Designing a minibinder against a Janibacter serine hydrolase

A loop proline, its ring set between the binder's two helices, is the landmark of this site on a serine hydrolase from Janibacter. Structures and outcomes here are computed predictions, untested by experiment.

Target sequence: MARRLLAAGVGVLVALTTACTGSPARSDGATSPRTSSSTSTASTTAPTGRPATALARSLGRVIGAHPEAEIAVAWSPVGTKGAVRVVGDAQPLVAWSTIKVPLALAVVRAGHGQQMGPDIDRALTASDNEAAGRLWADLGGGHRAATAVEVQLERGRDRRTGVPPRVTVPGYSPFGQSTWRLTDQTRFTAALPCLAGSTSITQAMGRVADGQRWGLGGIDGARYKGGWGPTPGGYVVRQLGIVTGAKGATAVTLQVRAGNHQEGIAVADELVEALRSHRGDLPTGHCP

Starting binder, 63 residues: MSEFSEEEKKERARKQFIKQLRQVLEYYKENGGDPESPKKFEESLKMIVFNYIEQLATGNFFY

Backbone model:
Amino acid sequence: MARRLLAAGVGVLVALTTACTGSPARSDGATSPRTSSSTSTASTTAPTGRPATALARSLGRVIGAHPEAEIAVAWSPVGTKGAVRVVGDAQPLVAWSTIKVPLALAVVRAGHGQQMGPDIDRALTASDNEAAGRLWADLGGGHRAATAVEVQLERGRDRRTGVPPRVTVPGYSPFGQSTWRLTDQTRFTAALPCLAGSTSITQAMGRVADGQRWGLGGIDGARYKGGWGPTPGGYVVRQLGIVTGAKGATAVTLQVRAGNHQEGIAVADELVEALRSHRGDLPTGHCP
Amino acid sequence: MSEFSEEEKKERARKQFIKQLRQVLEYYKENGGDPESPKKFEESLKMIVFNYIEQLATGNFFY
Repeated sequence: MARRLLAAGVGVLVALTTACTGSPARSDGATSPRTSSSTSTASTTAPTGRPATALARSLGRVIGAHPEAEIAVAWSPVGTKGAVRVVGDAQPLVAWSTIKVPLALAVVRAGHGQQMGPDIDRALTASDNEAAGRLWADLGGGHRAATAVEVQLERGRDRRTGVPPRVTVPGYSPFGQSTWRLTDQTRFTAALPCLAGSTSITQAMGRVADGQRWGLGGIDGARYKGGWGPTPGGYVVRQLGIVTGAKGATAVTLQVRAGNHQEGIAVADELVEALRSHRGDLPTGHCP
Repeated sequence: MSEFSEEEKKERARKQFIKQLRQVLEYYKENGGDPESPKKFEESLKMIVFNYIEQLATGNFFY
């Protein structure tokens, strides 16, 4: 039975699981990622005793309307010192193409921004995977590229995110499979316009391709980057971006895990409609 | 820079899918003795197939 399933499942592989297949035991779907943060706990209602903002209540209504989805939104004023506010379930999730932002910044910081300009532009505006692969290779690939990206994350107040130097999920890039906690992503995004080398990056984030303008693309003038892809637990869509107001700017991040891509972007659009309708509740900041 | 046409996006998405399939097959070919390889193969295959089918169903091709 098991041997036949292996042969049928792979077909291309003759290397049977050898005698070393001894321990199926821990195959328990114990891989449930139920650790950690009970998330969102502090985020739905302001802890100060003041009523939650209209924005926080509106986001809570969107989240409550989609009980099957895992949803979180976070924001912080642009700058290097602001606190991060979170609404929803901010379980750690795969970054997908949102990692292309610090990847592109690493290439600029290596002094290759002009040389790699076309690839930076395609990676950020169209989420072009071949262009992103060339950026990774430009940094030397492997541990060199992973370290270069991690340095940019640290410059953006993110000391926890590790970038895999090698493929961890066959068929997908190493860097796109980084686990990027929403709060760290928000800190990085808030700092991003303040980081040396970021101007061309944030400018490209204002020119997202027509078919990828879901979510934050519904806010005029937003500069953003999306990431999306399947996981065993559902289809993930994420965005990070900067929203400008009259008195400064706000970093906004979101993540949704839903049944498929279409459902994920529909939820993201609802979240962003709440953000747009209540953008006066967003804290704004400037670079020092 | 001009964006790719819709047909170019579709063709690039198809080529990326074939490339992903090849990468999964090569991984399992190289790692078939690993006790986790059948599970990893199944998960990877599901992910790339599901993602491509989603693109076909919506008409929104990624590249």

That proline is the target's Pro170. The binder's second helix continues across target Tyr172, Pro230 and Tyr235, then gives way to a short tail. Each mutant is made from, and compared with, the best design so far.

1. M47V replaces a second-helix methionine lying against target Val169, Tyr172 and Pro230. The modelled interface deteriorates. No reliable pose emerges, but valine is probably too short to span this hydrophobic patch.

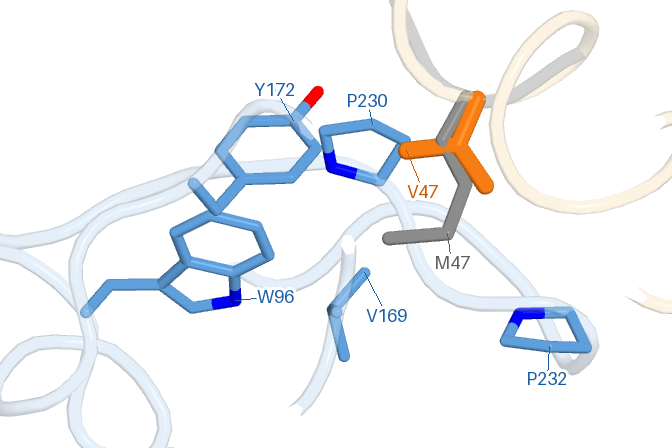
M47V overlaid on the earlier pose, with the old side chain gray, the new one orange, and target residues including Val169, Tyr172 and Pro230 blue. These views use one predicted model apiece and draw its polar contacts as dashes; only those that persist from model to model count as bonds in the text.

2. P35S changes a proline between the binder's helices that has no steady target contact. The modelled interface improves, and Ser35 is carried forward. The pose shifts, but serine makes no steady contact either, so contacts do not explain the gain.

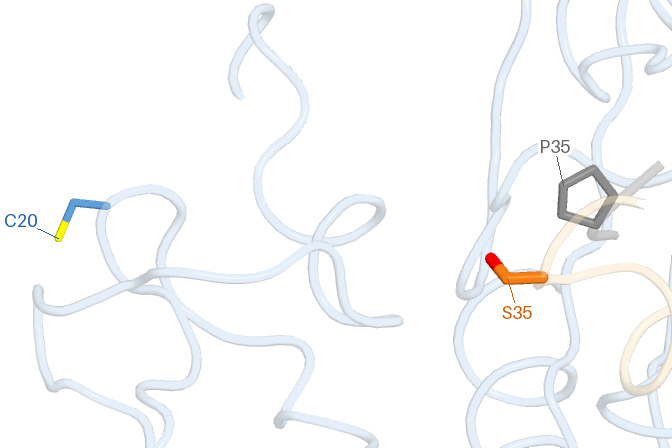
P35S, shown with target Cys20.

3. E54H alters a second-helix glutamate that rests on target Tyr235 and Asn260 and hydrogen-bonds to the His261 backbone. The result is a sharp deterioration of the modelled interface, with no dependable pose. A histidine ring may be unable to mimic the carboxylate as a hydrogen-bond acceptor.

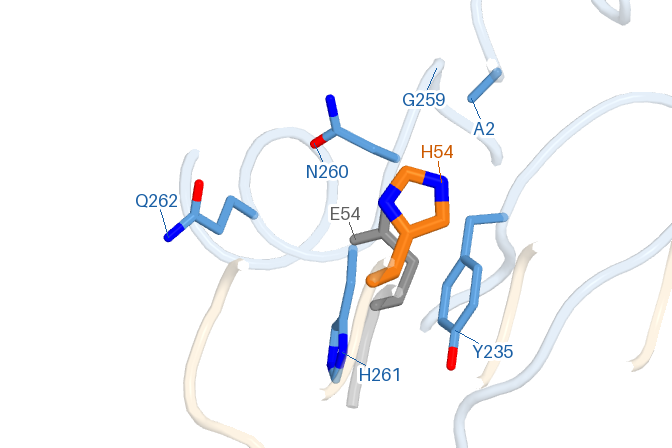
E54H overlaid on the earlier pose, beside target Tyr235, Asn260 and His261.

4. Y63N exchanges the binder's terminal tyrosine, which only grazes target Ser127 and Asn129. This improves the modelled interface and is kept. In a shifted pose, Asn63 lies against target Trp96; its backbone hydrogen-bonds to target Ser97 and Trp228, and its side chain to the Trp228 backbone. The smaller residue probably lets the tail settle close enough for these bonds.

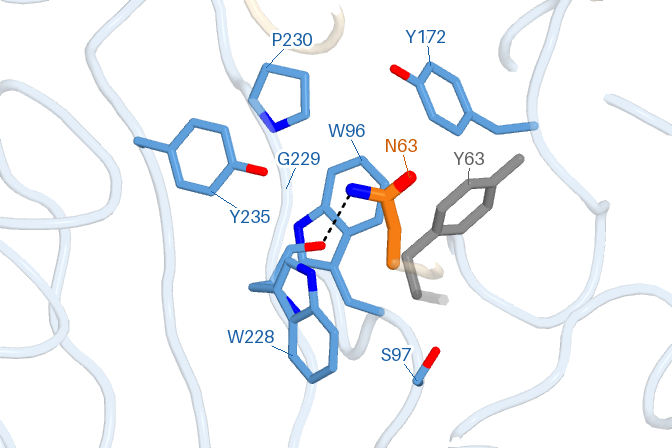
Y63N among target Trp96, Ser97 and Trp228.

5. F62M substitutes a tail phenylalanine that touches target Ser127, Asp128 and Asn129 and bonds through its backbone to Trp228. Here the modelled interface deteriorates. Met62 retains only Asp128, the pose moves, and binder Asn63 loses its hydrogen bonds to target Trp228, though it gains one to Asn129. The ring may help hold the tail in register.

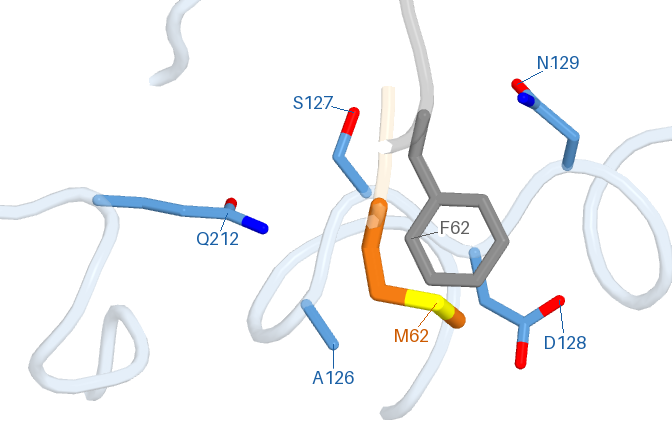
F62M beside target Ser127, Asp128 and Asn129.

6. K46E reverses the charge of a second-helix lysine that just brushes target Leu13. The modelled interface deteriorates. Glu46 finds no steady partner, and as the pose shifts the tail loses its contact with target Ser127 and a hydrogen bond to Trp228. Local contacts offer no clear cause.

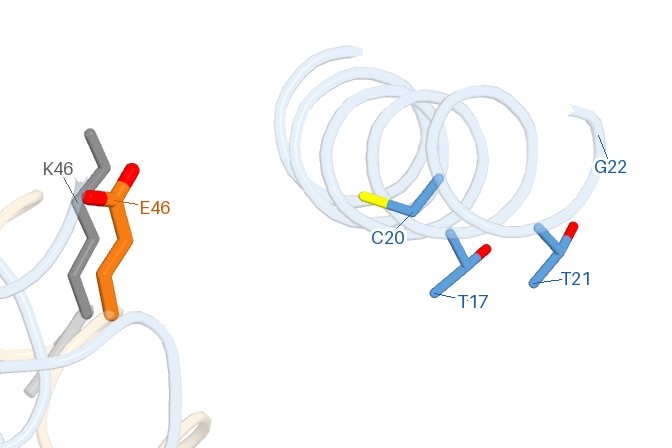
K46E, shown with target Thr17, Cys20 and Thr21.

7. N51A trims a second-helix asparagine that touches target Pro230 and hydrogen-bonds to Tyr235. The modelled interface holds about level, and the substitution is not kept. Ala51 still meets Pro230, while the binder shifts, gaining tail contacts and losing some along its helices. The bond to Tyr235 appears dispensable.

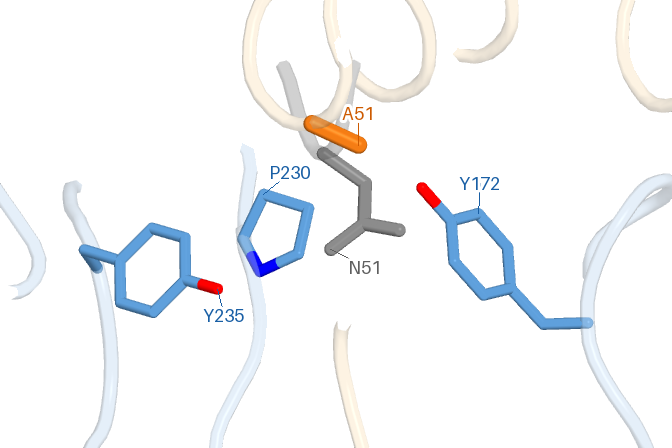
N51A facing target Tyr172, Pro230 and Tyr235.

8. M47W puts tryptophan in place of the methionine on target Val169, Tyr172 and Pro230. The modelled interface deteriorates severely, and the binder cannot be placed with confidence. Taken with valine, this suggests that the patch suits a long, flexible side chain over a short or bulky one.

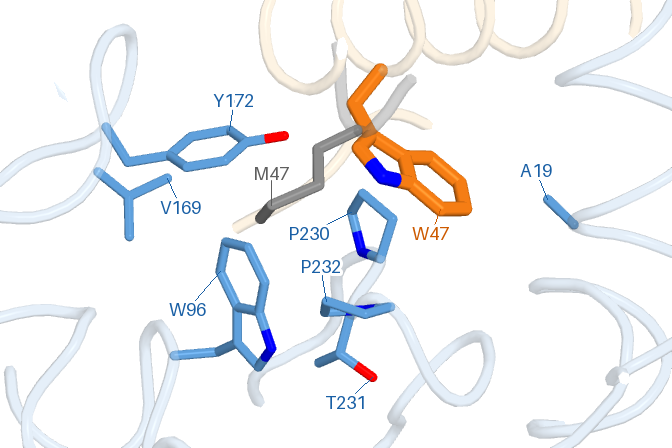
M47W, shown with target Val169, Tyr172 and Pro230.

9. N51W enlarges the asparagine that contacts target Pro230 and Tyr235. A large deterioration of the modelled interface follows, leaving no trustworthy pose. Since alanine is tolerated, the likely trouble is lack of room for an indole.

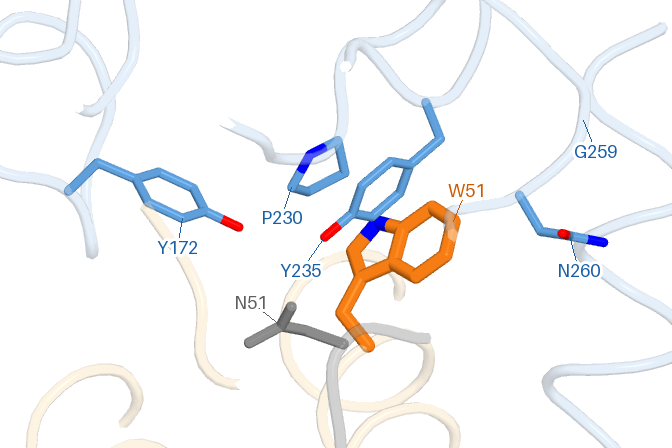
N51W, shown with target Tyr172, Pro230 and Tyr235.

10. Y27W/N51Q/N60Q changes a first-helix tyrosine on target Pro170, the asparagine on Pro230 and Tyr235, and a tail asparagine on His261. The modelled interface improves, and all three are carried forward. Trp27 stays on Pro170; Gln51 keeps Pro230 and hydrogen-bonds to target Tyr172; Gln60 lies against target Trp228 and His261 and bonds to the Gly211 backbone. In the shifted pose, binder Ser44 bonds to the Pro170 backbone, while some first-helix contacts disappear. A broader ring and longer amides may all help, but their contributions cannot be separated.

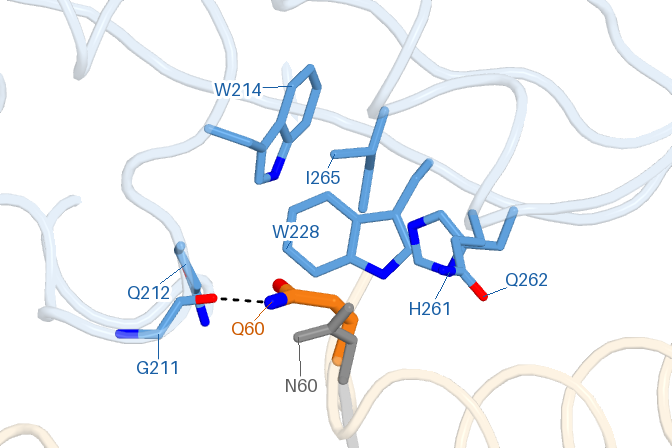
N60Q among target Gly211, Trp228 and His261.

11. Q51I swaps the glutamine that bonds to target Tyr172 and touches Pro230. The modelled interface deteriorates greatly, with no reliable pose. Losing a hydrogen bond may not be the whole story, given alanine's earlier tolerance; isoleucine's branching near the backbone could fit poorly here.

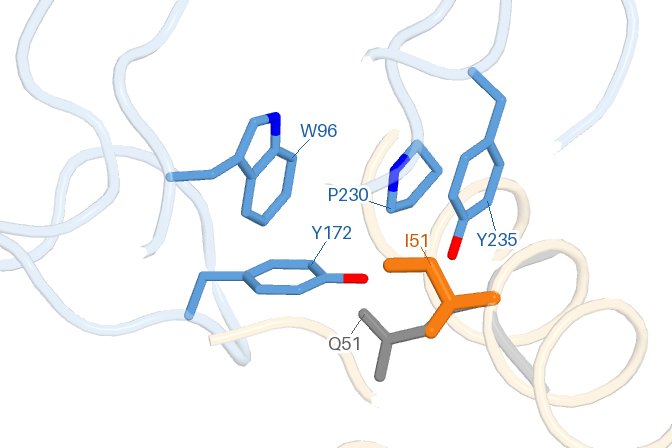
Q51I overlaid on the earlier pose, facing target Tyr172 and Pro230.

12. S44M lengthens the second-helix serine that sits against target Pro170 and bonds to its backbone. The modelled interface deteriorates steeply, and the binder's placement becomes uncertain. Methionine lacks the hydroxyl and probably crowds the target loop.

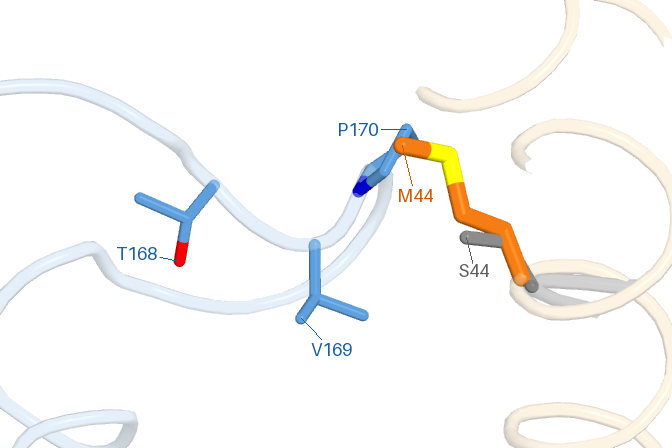
S44M overlaid on the earlier pose, beside target Thr168, Val169 and Pro170.

13. K15A/K40I/E43M replaces three helical residues: Lys40 grazes target Thr168, and the others have no steady contact. The modelled interface is about as good as before, and none is kept. Ile40 reaches target Pro170, and Met43 meets target Leu13, Val169 and Pro232. Extra hydrophobic contact at the rim seems to add little, unless the substitutions offset one another.

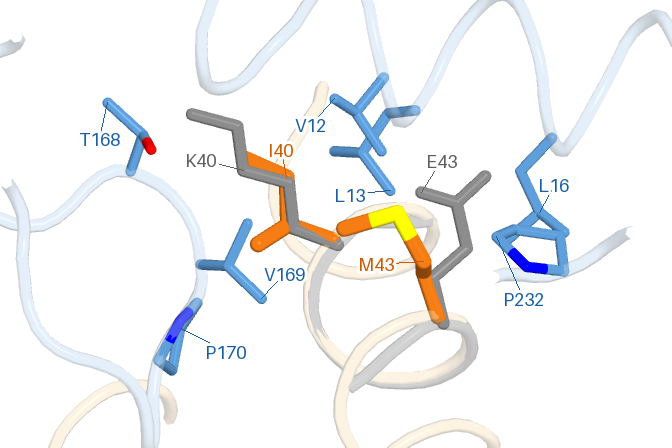
K40I and E43M near target Leu13, Val169, Pro170 and Pro232, with the earlier binder overlaid on the new pose.

14. W27V shrinks the tryptophan resting on target Pro170. The modelled interface deteriorates sharply. Val27 still touches the proline, but binder Ser44 loses its bond to that residue's backbone, and binder Lys19 its salt bridge to target Glu130. A broad aromatic face probably seats the proline ring better than valine can.

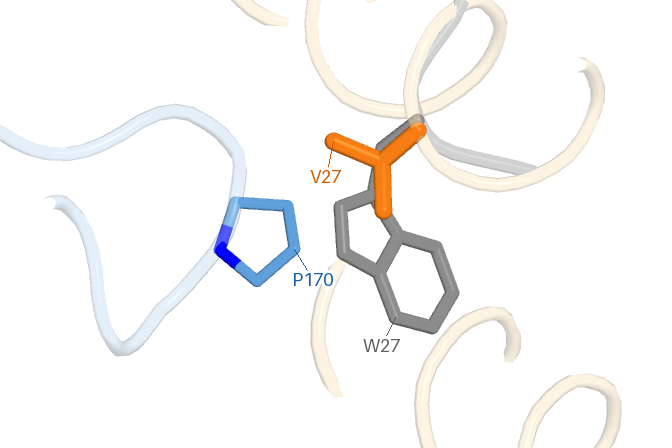
W27V at target Pro170, with the earlier binder overlaid on the new pose.

15. V24S puts a polar residue in place of a first-helix valine that also touches target Pro170. The modelled interface neither gains nor loses appreciably, and valine stays. Ser24 keeps the contact; binder Ser44 loses its bond to Pro170, while the backbone of binder Met47 gains one to target Tyr172. A hydrophobic side chain seems optional here.

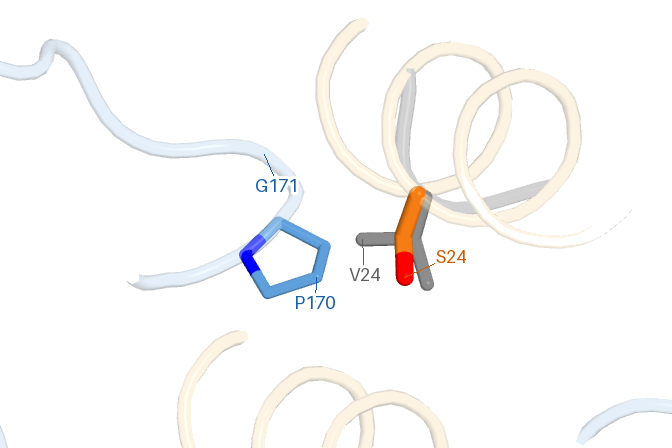
V24S beside target Pro170 and Gly171, with the earlier binder overlaid on the new pose.

The best design overall is mutant 10, carrying Y27W/P35S/N51Q/N60Q/Y63N. Its modelled interface is greatly improved over the start, although the prediction is only moderately confident.

Final sequence: MSEFSEEEKKERARKQFIKQLRQVLEWYKENGGDSESPKKFEESLKMIVFQYIEQLATGQFFN

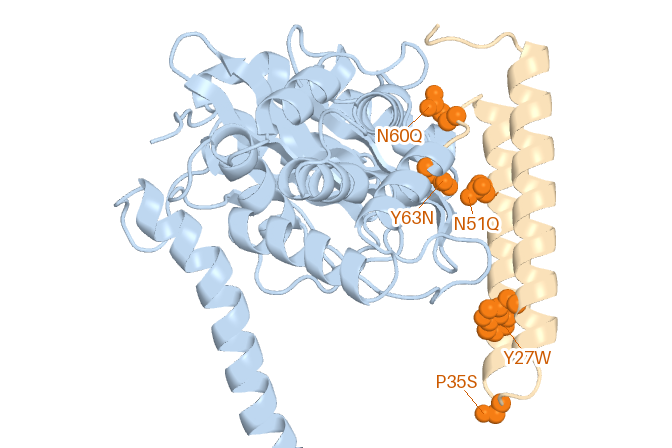
The final complex, with the target pale blue, the binder pale orange, and side chains that differ from the start as orange spheres.

Against this target, the predictions favor enclosing its Pro170 with an aromatic ring at binder position 27 and a small hydrogen-bond donor at 44. Along the second helix they favor flexible Met47 on target Val169, Tyr172 and Pro230, and Glu54 at the target's His261 backbone. Binder position 51 accepts an amide or alanine, with glutamine reaching target Tyr172. In the tail, they favor Phe62 against target Ser127 and Asp128, and a compact Asn63 beside target Trp96 and Ser97; binder Gln60 fits too, though it is tested only in combination. Binder Ser35 and Lys46 are preferred for reasons the contacts leave open. The choices to avoid, by these predictions, are valine at 27, methionine at 44, glutamate at 46, valine or tryptophan at 47, isoleucine or tryptophan at 51, histidine at 54 and methionine at 62.